# Substitutions in a minibinder against a MarR family regulator

A binder at this site has to cover hydrophobic and aromatic side chains while accommodating the charged and polar groups that lie among them. The target is a MarR family transcriptional regulator from Eubacterium, and the binder has 67 residues. The binding effects and structures described here are computed predictions, not measurements.

Target sequence: MENRRIIRDMHCVSNKLSRQLDNLLSTQGITHMQFAILSFITRSTNDGKDVFQKNLEISFDIRPSSVSSILSLMEEKKLIKRVSVKNDARLRKIILTKEGSKKYDDVHAKVIMFENKIKSLFSDDEIKVFFNVLDKLYDYTEE

Starting binder: MNYSKFSSKTLKRMLKRTRRKFKKFEKKFRYAEGDPDYFEFLGLFLHFLFQFKAILEAYLKKEEEES

Modelled complex:
Amino acid sequence: MENRRIIRDMHCVSNKLSRQLDNLLSTQGITHMQFAILSFITRSTNDGKDVFQKNLEISFDIRPSSVSSILSLMEEKKLIKRVSVKNDARLRKIILTKEGSKKYDDVHAKVIMFENKIKSLFSDDEIKVFFNVLDKLYDYTEE
Amino acid sequence: MNYSKFSSKTLKRMLKRTRRKFKKFEKKFRYAEGDPDYFEFLGLFLHFLFQFKAILEAYLKKEEEES
């Protein structure tokens, strides 16, 4: 191993990959937080669960005012709606619009493609070795 | 958000809180096994990571101006 440094190269590659993923989301017109909220609503709906602002506050560890601001912007973008619950007019559940559901599906597919393009650089054996190496590093750093 | 308007003391406090959050979601992202959790935690991890980087940049610039 001549001048190669694990710490430097891992840091540099991670930064470049993170920027590529950030650019991907940016071209789709949504933020990382908006994508996380779309993902949360999609999962909860598939589980047959209603989503309320309180669920996001707790699950995302963010303040009520921050959630309210993000949801207002997403509603303005027509990605979500807030609708009254039949038995309590003051309780409003959050649902995906058709546009929100399509936006999630499109971004989800692109993130999967991004991962698959990276994996396609390597053989199956190289992938196995790579994740084995990463697991050793995780074990070392987890303490 | 424009973090340059905050004091060095405020920025340092914001760094500590934001670091805690991206570390939390980094761990959840690392151990997510199903697609629903994976994409949720990916979004959260990246959000707080880039927020932390922006605050750190503002903090380091503020410290440079004060030295």
């Amino acid at each position: 191993m001549e001048n190669r440094r694990i710490i430097r190269d891992m840091h540099c590659v991670s930064n470049k990959l993170s920027r590529q993923l950030d650019n991907l989301l940016s071209t789709q017109g949504i933020t990382h937080m908006q994508f996380a909220i779309l993902s949360f609503i999609t999962r909860s709906t598939n589980d047959g669960k209603d989503v309320f602002q309180k669920n996001l506050e707790i699950s995302f560890d963010i303040r009520p005012s921050s959630v309210s601001s993000i949801l207002s912007l997403m509603e303005e973008k027509k990605l979500i709606k807030r609708v009254s619950v039949k038995n309590d007019a003051r309780l409003r559940k959050i649902i995906l619009t058709k546009e929100g559901s399509k936006k999630y599906d499109d971004v989800h597919a692109k993130v999967i493609m991004f991962e698959n393009k990276i994996k396609s650089l390597f053989s199956d054996d190289e992938i196995k070795v790579f994740f084995n190496v990463l697991d050793k590093l995780y074990d070392y750093t987890e303490e | 958000m424009n973090y340059s308007k905050f004091s060095s003391k405020t920025l340092k406090r914001m760094l500590k809180r934001t670091r805690r959050k991206f570390k939390k979601f980094e761990k959840k992202f690392r151990y997510a096994e199903g697609d629903p959790d994976y994409f949720e935690f990916l979004g959260l991890f990246l959000h707080f990571l880039f927020q932390f980087k922006a605050i750190l940049e503002a903090y380091l610039k503020k410290e440079e101006e004060e030295s």

Helix 2 of the binder supplies most of the initial contacts, while helix 1 reaches target F60, D61 and Y138. Residues not labelled as the target's belong to the binder.

## P36Y/E40T

P36Y/E40T ranks better than the starting design. In helix 2, P36 rests only on target R43, whereas tyrosine also covers target T42 and Y104 and hydrogen bonds to target N46 and, through its backbone, S39. T40 gives up the glutamate's salt bridge to target R43, but stays against target F40 and F60 and hydrogen bonds to S39 and the F40 backbone. Both residues combine packing with polar contacts, and either may explain the gain. This becomes the best design so far.

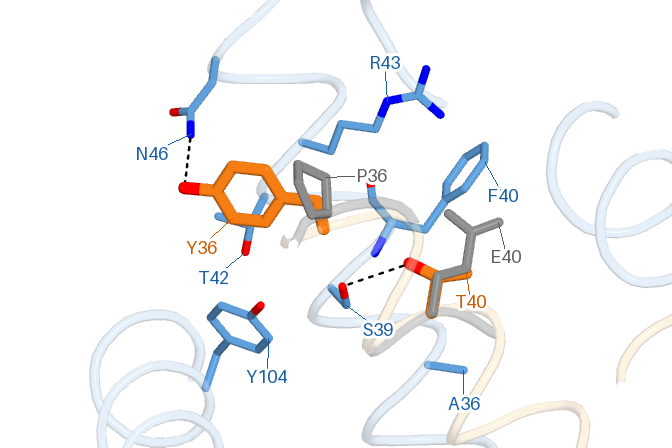
P36Y and E40T near target S39, F40, R43 and Y104, with old side chains gray, new ones orange and target residues blue. These views use one predicted model apiece and draw its polar contacts as dashes; the description keeps to bonds found in a majority of the models.

## D35E/L46R

Predicted binding is essentially unchanged by D35E/L46R. Both sit in helix 2. E35 keeps the aspartate's hydrogen bond to target H108 and adds packing there. R46 lies against target H32, as leucine does, and forms a salt bridge with target D22. The added contacts bring no net benefit, and the pair is not kept.

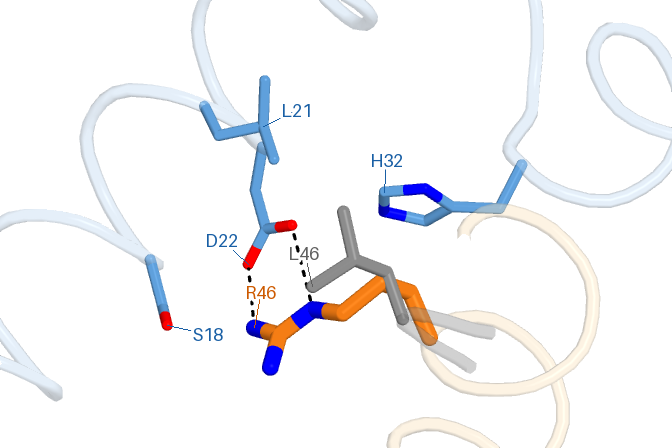
L46R beside target D22 and H32.

## F25M/D35V

F25M/D35V is expected to be a weaker binder than the best design so far. F25 in helix 1 lies across target F60 and D61, while methionine reaches only F60. Valine cannot reproduce the hydrogen bond from D35 to target H108, and K24 stops packing against target D61. Either the lost ring or the lost polar contact could be responsible.

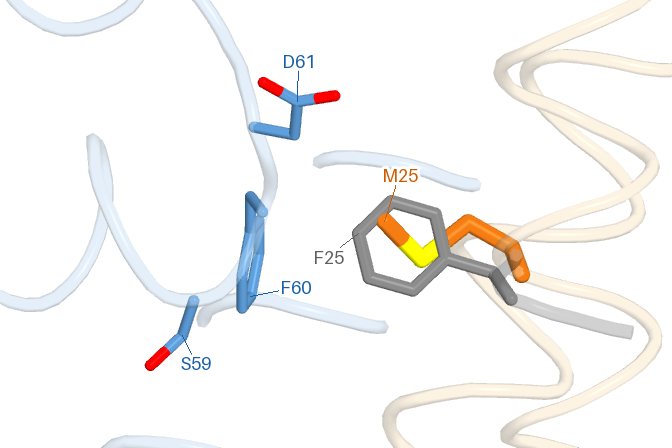
F25M near target F60 and D61.

## D37A/L44I

D37A/L44I ranks about level with the best design so far and is not adopted. Alanine removes the D37 salt bridge to target R43. L44 in helix 2 touches target M33, A36 and F60, of which isoleucine retains only F60. These contacts appear dispensable here, although new packing of D35 on target H108 may compensate.

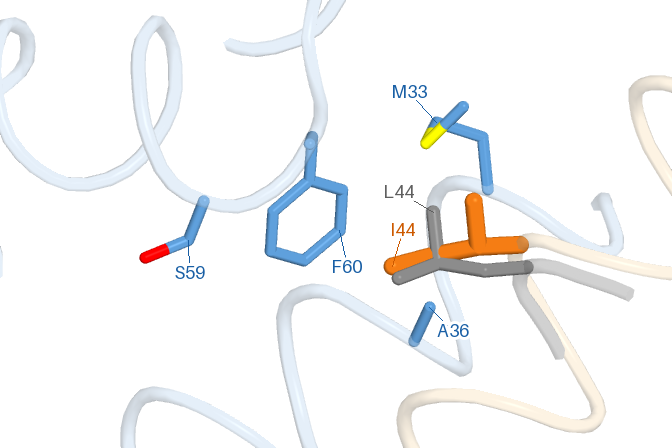
L44I among target M33, A36 and F60.

## F22Y/R30Y/G34D/L46R

F22Y/R30Y/G34D/L46R outperforms the best design so far in silico and replaces it. D34, in the loop between the helices, turns a non-contacting glycine into a salt-bridge partner for target R43, and R46 again pairs with target D22. In helix 1, Y30 keeps the arginine's contact with target Y138 and hydrogen bonds to target D135, while Y31 also settles against Y138. Neither residue at position 22 contacts the target steadily. Charge pairing plausibly helps, but no single substitution can be credited.

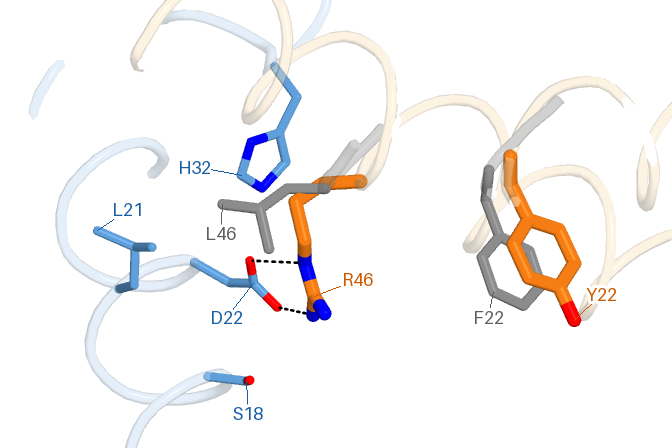
L46R and F22Y, shown with target S18, L21, D22 and H32.

## L42H/R46F

With L42H/R46F, predicted binding is reduced. The more polar histidine largely loses the hydrophobic contact between L42 in helix 2 and target L21. Phenylalanine cannot pair with target D22 and only grazes target H32. New helix 1 contacts, including a salt bridge from K21 to target D61, evidently do not compensate.

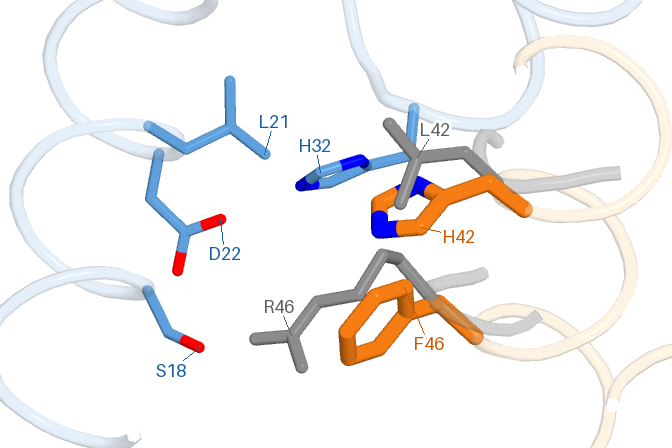
L42H and R46F near target L21, D22 and H32.

## Y30W/G43K

Y30W/G43K is far less likely to bind, by the model. No reliable complex is predicted, so the new contacts are unknown. G43 in helix 2 sits just off target H32, M33 and A36, where a long, charged side chain may not fit. Tryptophan also removes the hydroxyl that Y30 can offer target D135.

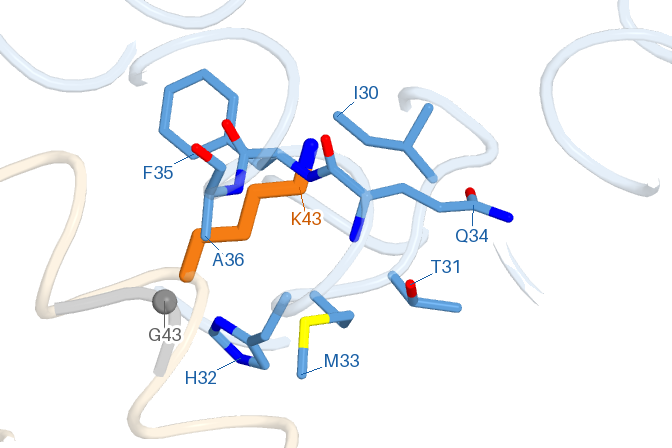
G43K superimposed on the earlier design's pose, near target H32, M33 and A36.

## F25S/D37P

F25S/D37P ranks far worse, and the model cannot place it with confidence. Serine removes the ring covering target F60 and D61. Proline removes the D37 salt bridge to target R43 and may distort the start of helix 2. Since the variant containing D37A tolerates losing that bridge, the missing ring or the constrained backbone is the likelier cause.

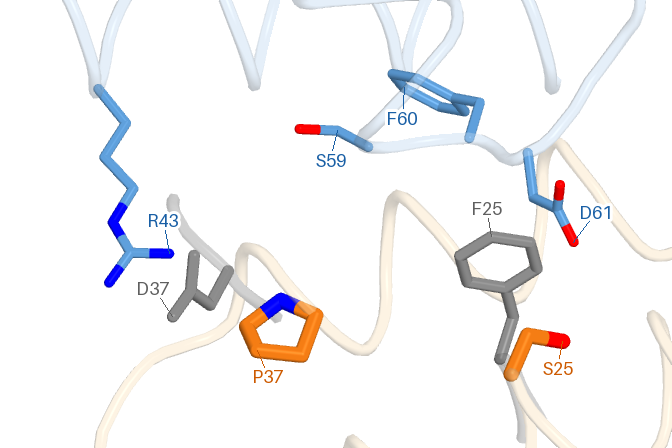
F25S and D37P with target R43, F60 and D61.

## Y30R/Y36D/T40M/R46M

Y30R/Y36D/T40M/R46M underperforms in silico. R30 forms a salt bridge with target D135 in place of the tyrosine's hydrogen bond. D36 hydrogen bonds to target Y104 but loses target S39, T42 and N46. M40 packs on target F40, R43 and F60 without threonine's hydrogen bonds, and M46 gains target S18 but cannot pair with target D22. D34 and D35 also lose their polar contacts, so the cost may be spread widely.

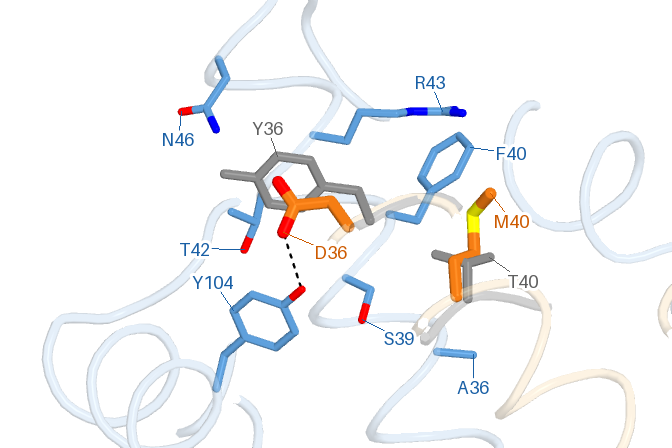
Y36D and T40M near target S39, F40, R43 and Y104.

## F25Q/D34L

F25Q/D34L is expected to be a much weaker binder, and no dependable binding geometry emerges. Glutamine puts a polar amide where F25 meets target F60, and leucine removes the loop charge that pairs with target R43. Either change could undermine the complex.

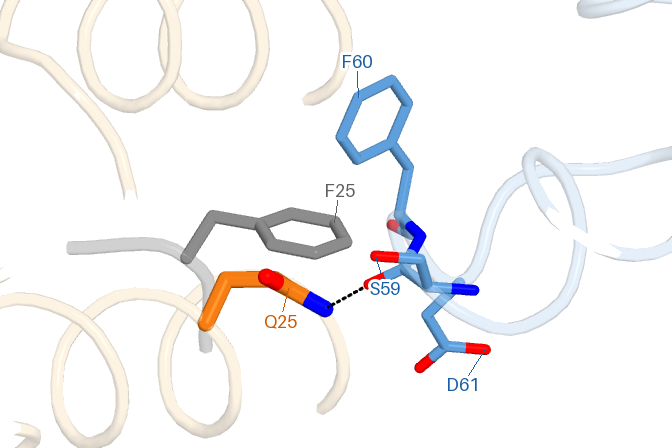
F25Q beside target S59, F60 and D61.

## Y30R/T40M

Y30R/T40M leaves predicted binding about the same and is not kept. R30 stays on target Y138 and trades the hydrogen bond to target D135 for a salt bridge with target E142. M40 preserves packing on target F40 and F60, so threonine's hydrogen bonds appear nonessential in this setting. The result also points to Y36D/R46M as the costly part of Y30R/Y36D/T40M/R46M.

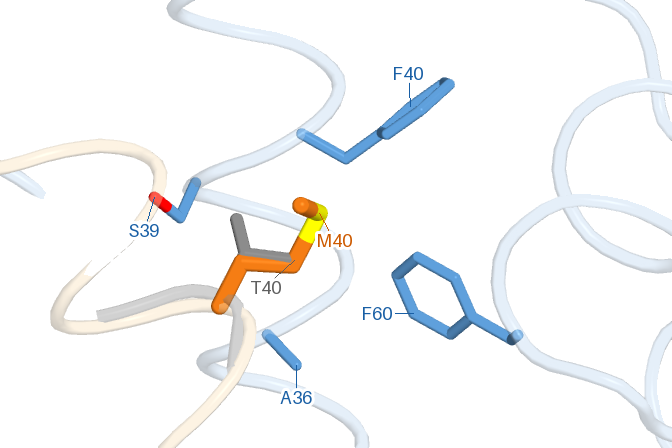
T40M near target S39, F40 and F60.

## Y36R/T40I

Predicted binding is greatly reduced by Y36R/T40I. R36 gains a salt bridge to target D47 but abandons the tyrosine's contacts with target S39, T42, N46 and Y104. I40 packs on target S39, F40 and F60 without hydrogen bonding. D34, D35 and L42 also lose their partners. Because the variant with M40 does without the same hydrogen bonds, suspicion falls on R36, placed against the like-charged target R43, or on the fit of isoleucine.

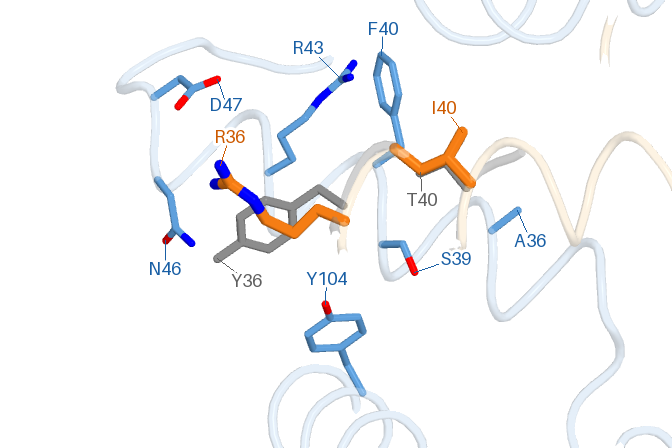
Y36R and T40I near target F40, R43, D47 and Y104.

## Y30R/F50L

Y30R/F50L is more likely to bind, by the model, and becomes the best design so far. R30 keeps the packing on target Y138, but the hydrogen bond to target D135 and the packing of Y31 on Y138 disappear. F50 in helix 2 lies against target D22 and H32, which leucine scarcely reaches. The contacts do not explain the gain.

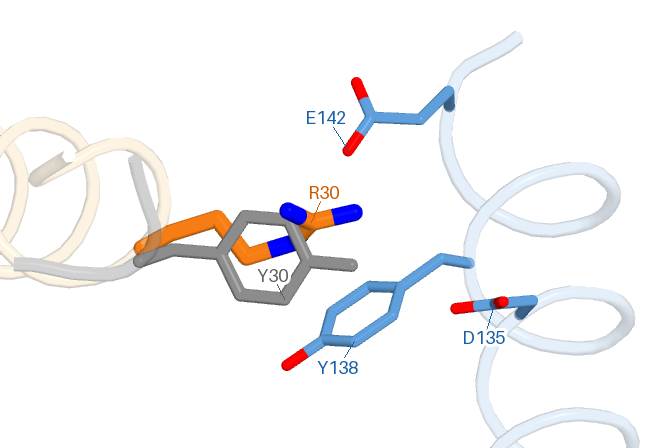
Y30R near target D135, Y138 and E142.

## F25W/R30E/F39Y/R46Q

F25W/R30E/F39Y/R46Q ranks far below the best design so far. F39 in helix 2 contacts target F35, H108, V111 and I112, and tyrosine loses H108 and I112, perhaps because its hydroxyl suits this largely hydrophobic patch poorly. W25 shifts from target D61 toward S59 while keeping F60. E30 leaves target Y138, possibly repelled by nearby acids. Q46 hydrogen bonds to target H32 but forfeits the salt bridge to target D22. The individual costs cannot be separated.

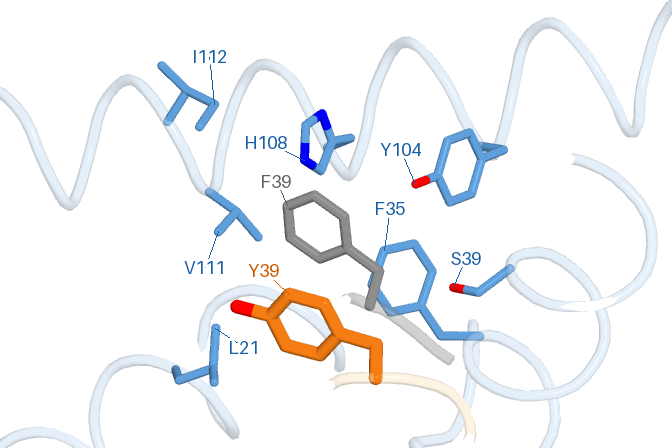
F39Y among target F35, H108, V111 and I112.

## D35L/F48Y

D35L/F48Y is expected to be a weaker binder. Leucine, like valine before it, cannot hydrogen bond to target H108. In helix 2, Y48 exchanges the phenylalanine's packing on target I62 for hydrogen bonds to the backbone of target F60 and D61. These apparently do not repay the combined losses.

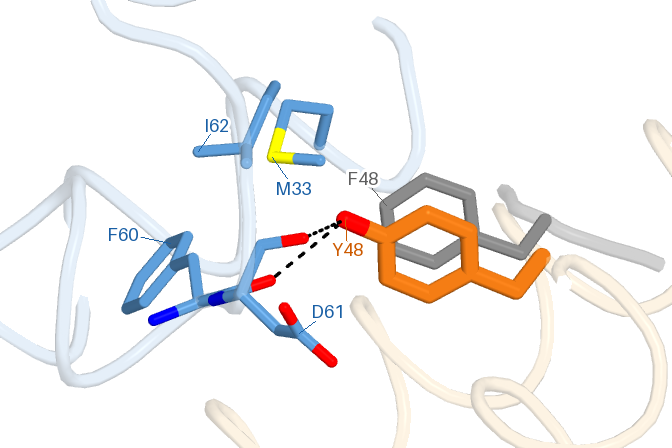
F48Y near target F60, D61 and I62.

## K24Y/R30Y

K24Y/R30Y ranks worse than the best design so far. K24 in helix 1 both packs and forms a salt bridge with target D61, whereas tyrosine makes no lasting contact. Y30 regains its hydrogen bond to target D135 and stays on target Y138. The lost charge pair is the apparent cost, though tyrosine may also be less favorable than arginine at position 30.

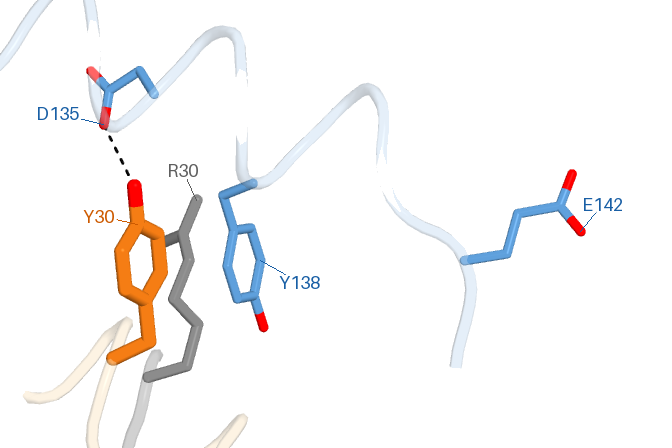
R30Y near target D135, Y138 and E142.

## Y36D/R46M

Tested as a pair, Y36D/R46M underperforms in silico. D36 keeps much of the tyrosine's footprint and hydrogen bonds to target Y104, but loses the packing there and the hydrogen bond to target N46. M46 spreads over target S18, L21 and H32 at the expense of the salt bridge to target D22. D35 also releases target H108. The outcome agrees with the earlier inference about this pair, without dividing the cost between its members.

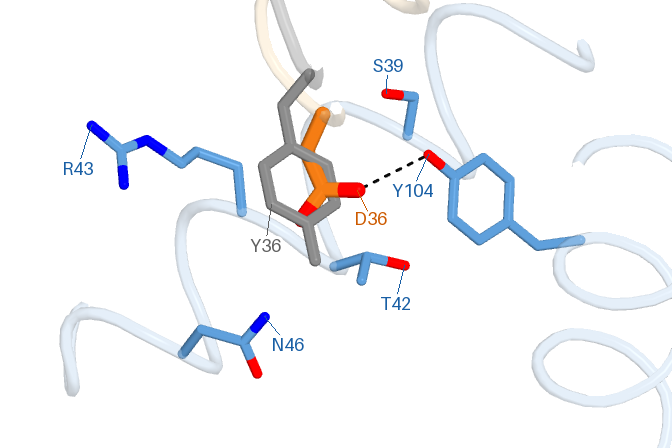
Y36D near target T42, R43, N46 and Y104.

## R30K/L42I

Although both substitutions are conservative, R30K/L42I is less likely to bind, by the model. K30 remains on target Y138 and adds a salt bridge to target E142. I42 loses the leucine's contact with target L21, and F39 slips off target I112. Side-chain shape at position 42 may therefore matter as well as hydrophobicity.

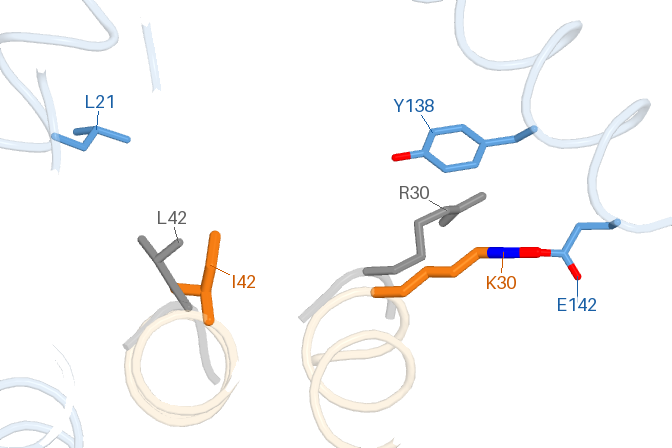
R30K and L42I with target L21, Y138 and E142.

## Y31F/G43K

For Y31F/G43K, predicted binding is sharply reduced, with no trustworthy model of the complex. Phenylalanine removes the hydroxyl through which Y31 in helix 1 hydrogen bonds to target E142. Lysine again replaces the glycine facing target H32, M33 and A36. The same outcome in both G43K variants suggests crowding at this position, although neither tests it alone.

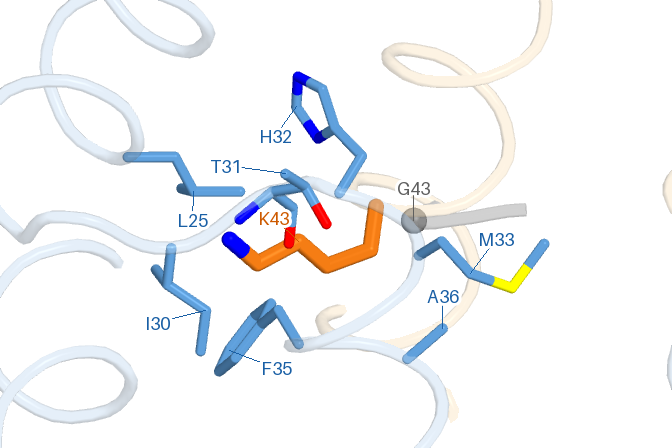
G43K superimposed on the earlier design's pose, beside target H32, M33 and A36.

## The resulting design and what the predictions favor

The best design overall is the Y30R/F50L variant, which ranks far better than the start and has a confidently predicted interface. It carries F22Y/G34D/P36Y/E40T/L46R/F50L, with position 30 restored to arginine.

Final binder: MNYSKFSSKTLKRMLKRTRRKYKKFEKKFRYAEDDYDYFTFLGLFRHFLLQFKAILEAYLKKEEEES

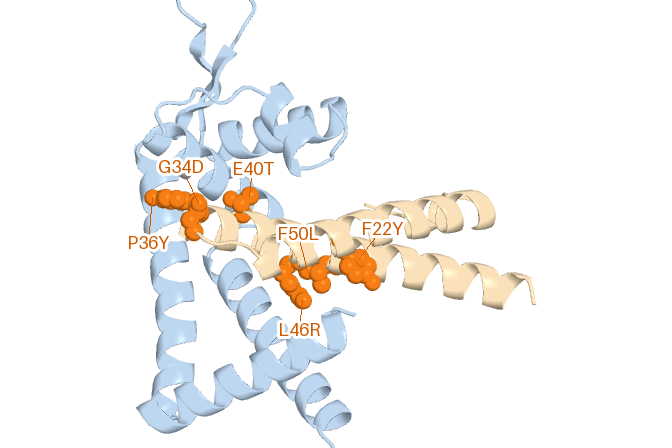
The final complex, with the target pale blue, the binder pale orange and side chains that differ from the start as orange spheres.

Every variant combines substitutions, so preferences at single positions remain inferences. The predictions favor closely fitted hydrophobic contacts: F25 on target F60, F39 against target F35, V111 and I112, L42 on target L21, and F48 on target I62. Y36 supplies both a ring and a hydroxyl near target R43, N46 and Y104. Position 40 packs on target F40 and F60, and accepts threonine or, in one setting, methionine.

Around these, the predictions favor complementary polar groups: K24 for target D61, D34 for target R43, an acid at position 35 for target H108, and R46 for target D22. R30 and Y31 cover target Y138 and E142. Positions 37 and 44 appear more forgiving, and position 50 does not seem to need a ring.

The changes to avoid, by the model, are lysine in place of G43, replacement of F25, charged residues at position 36, and added hydroxyls on F39 or F48. An extra salt bridge or hydrogen bond is no assurance of better predicted binding when existing packing is lost.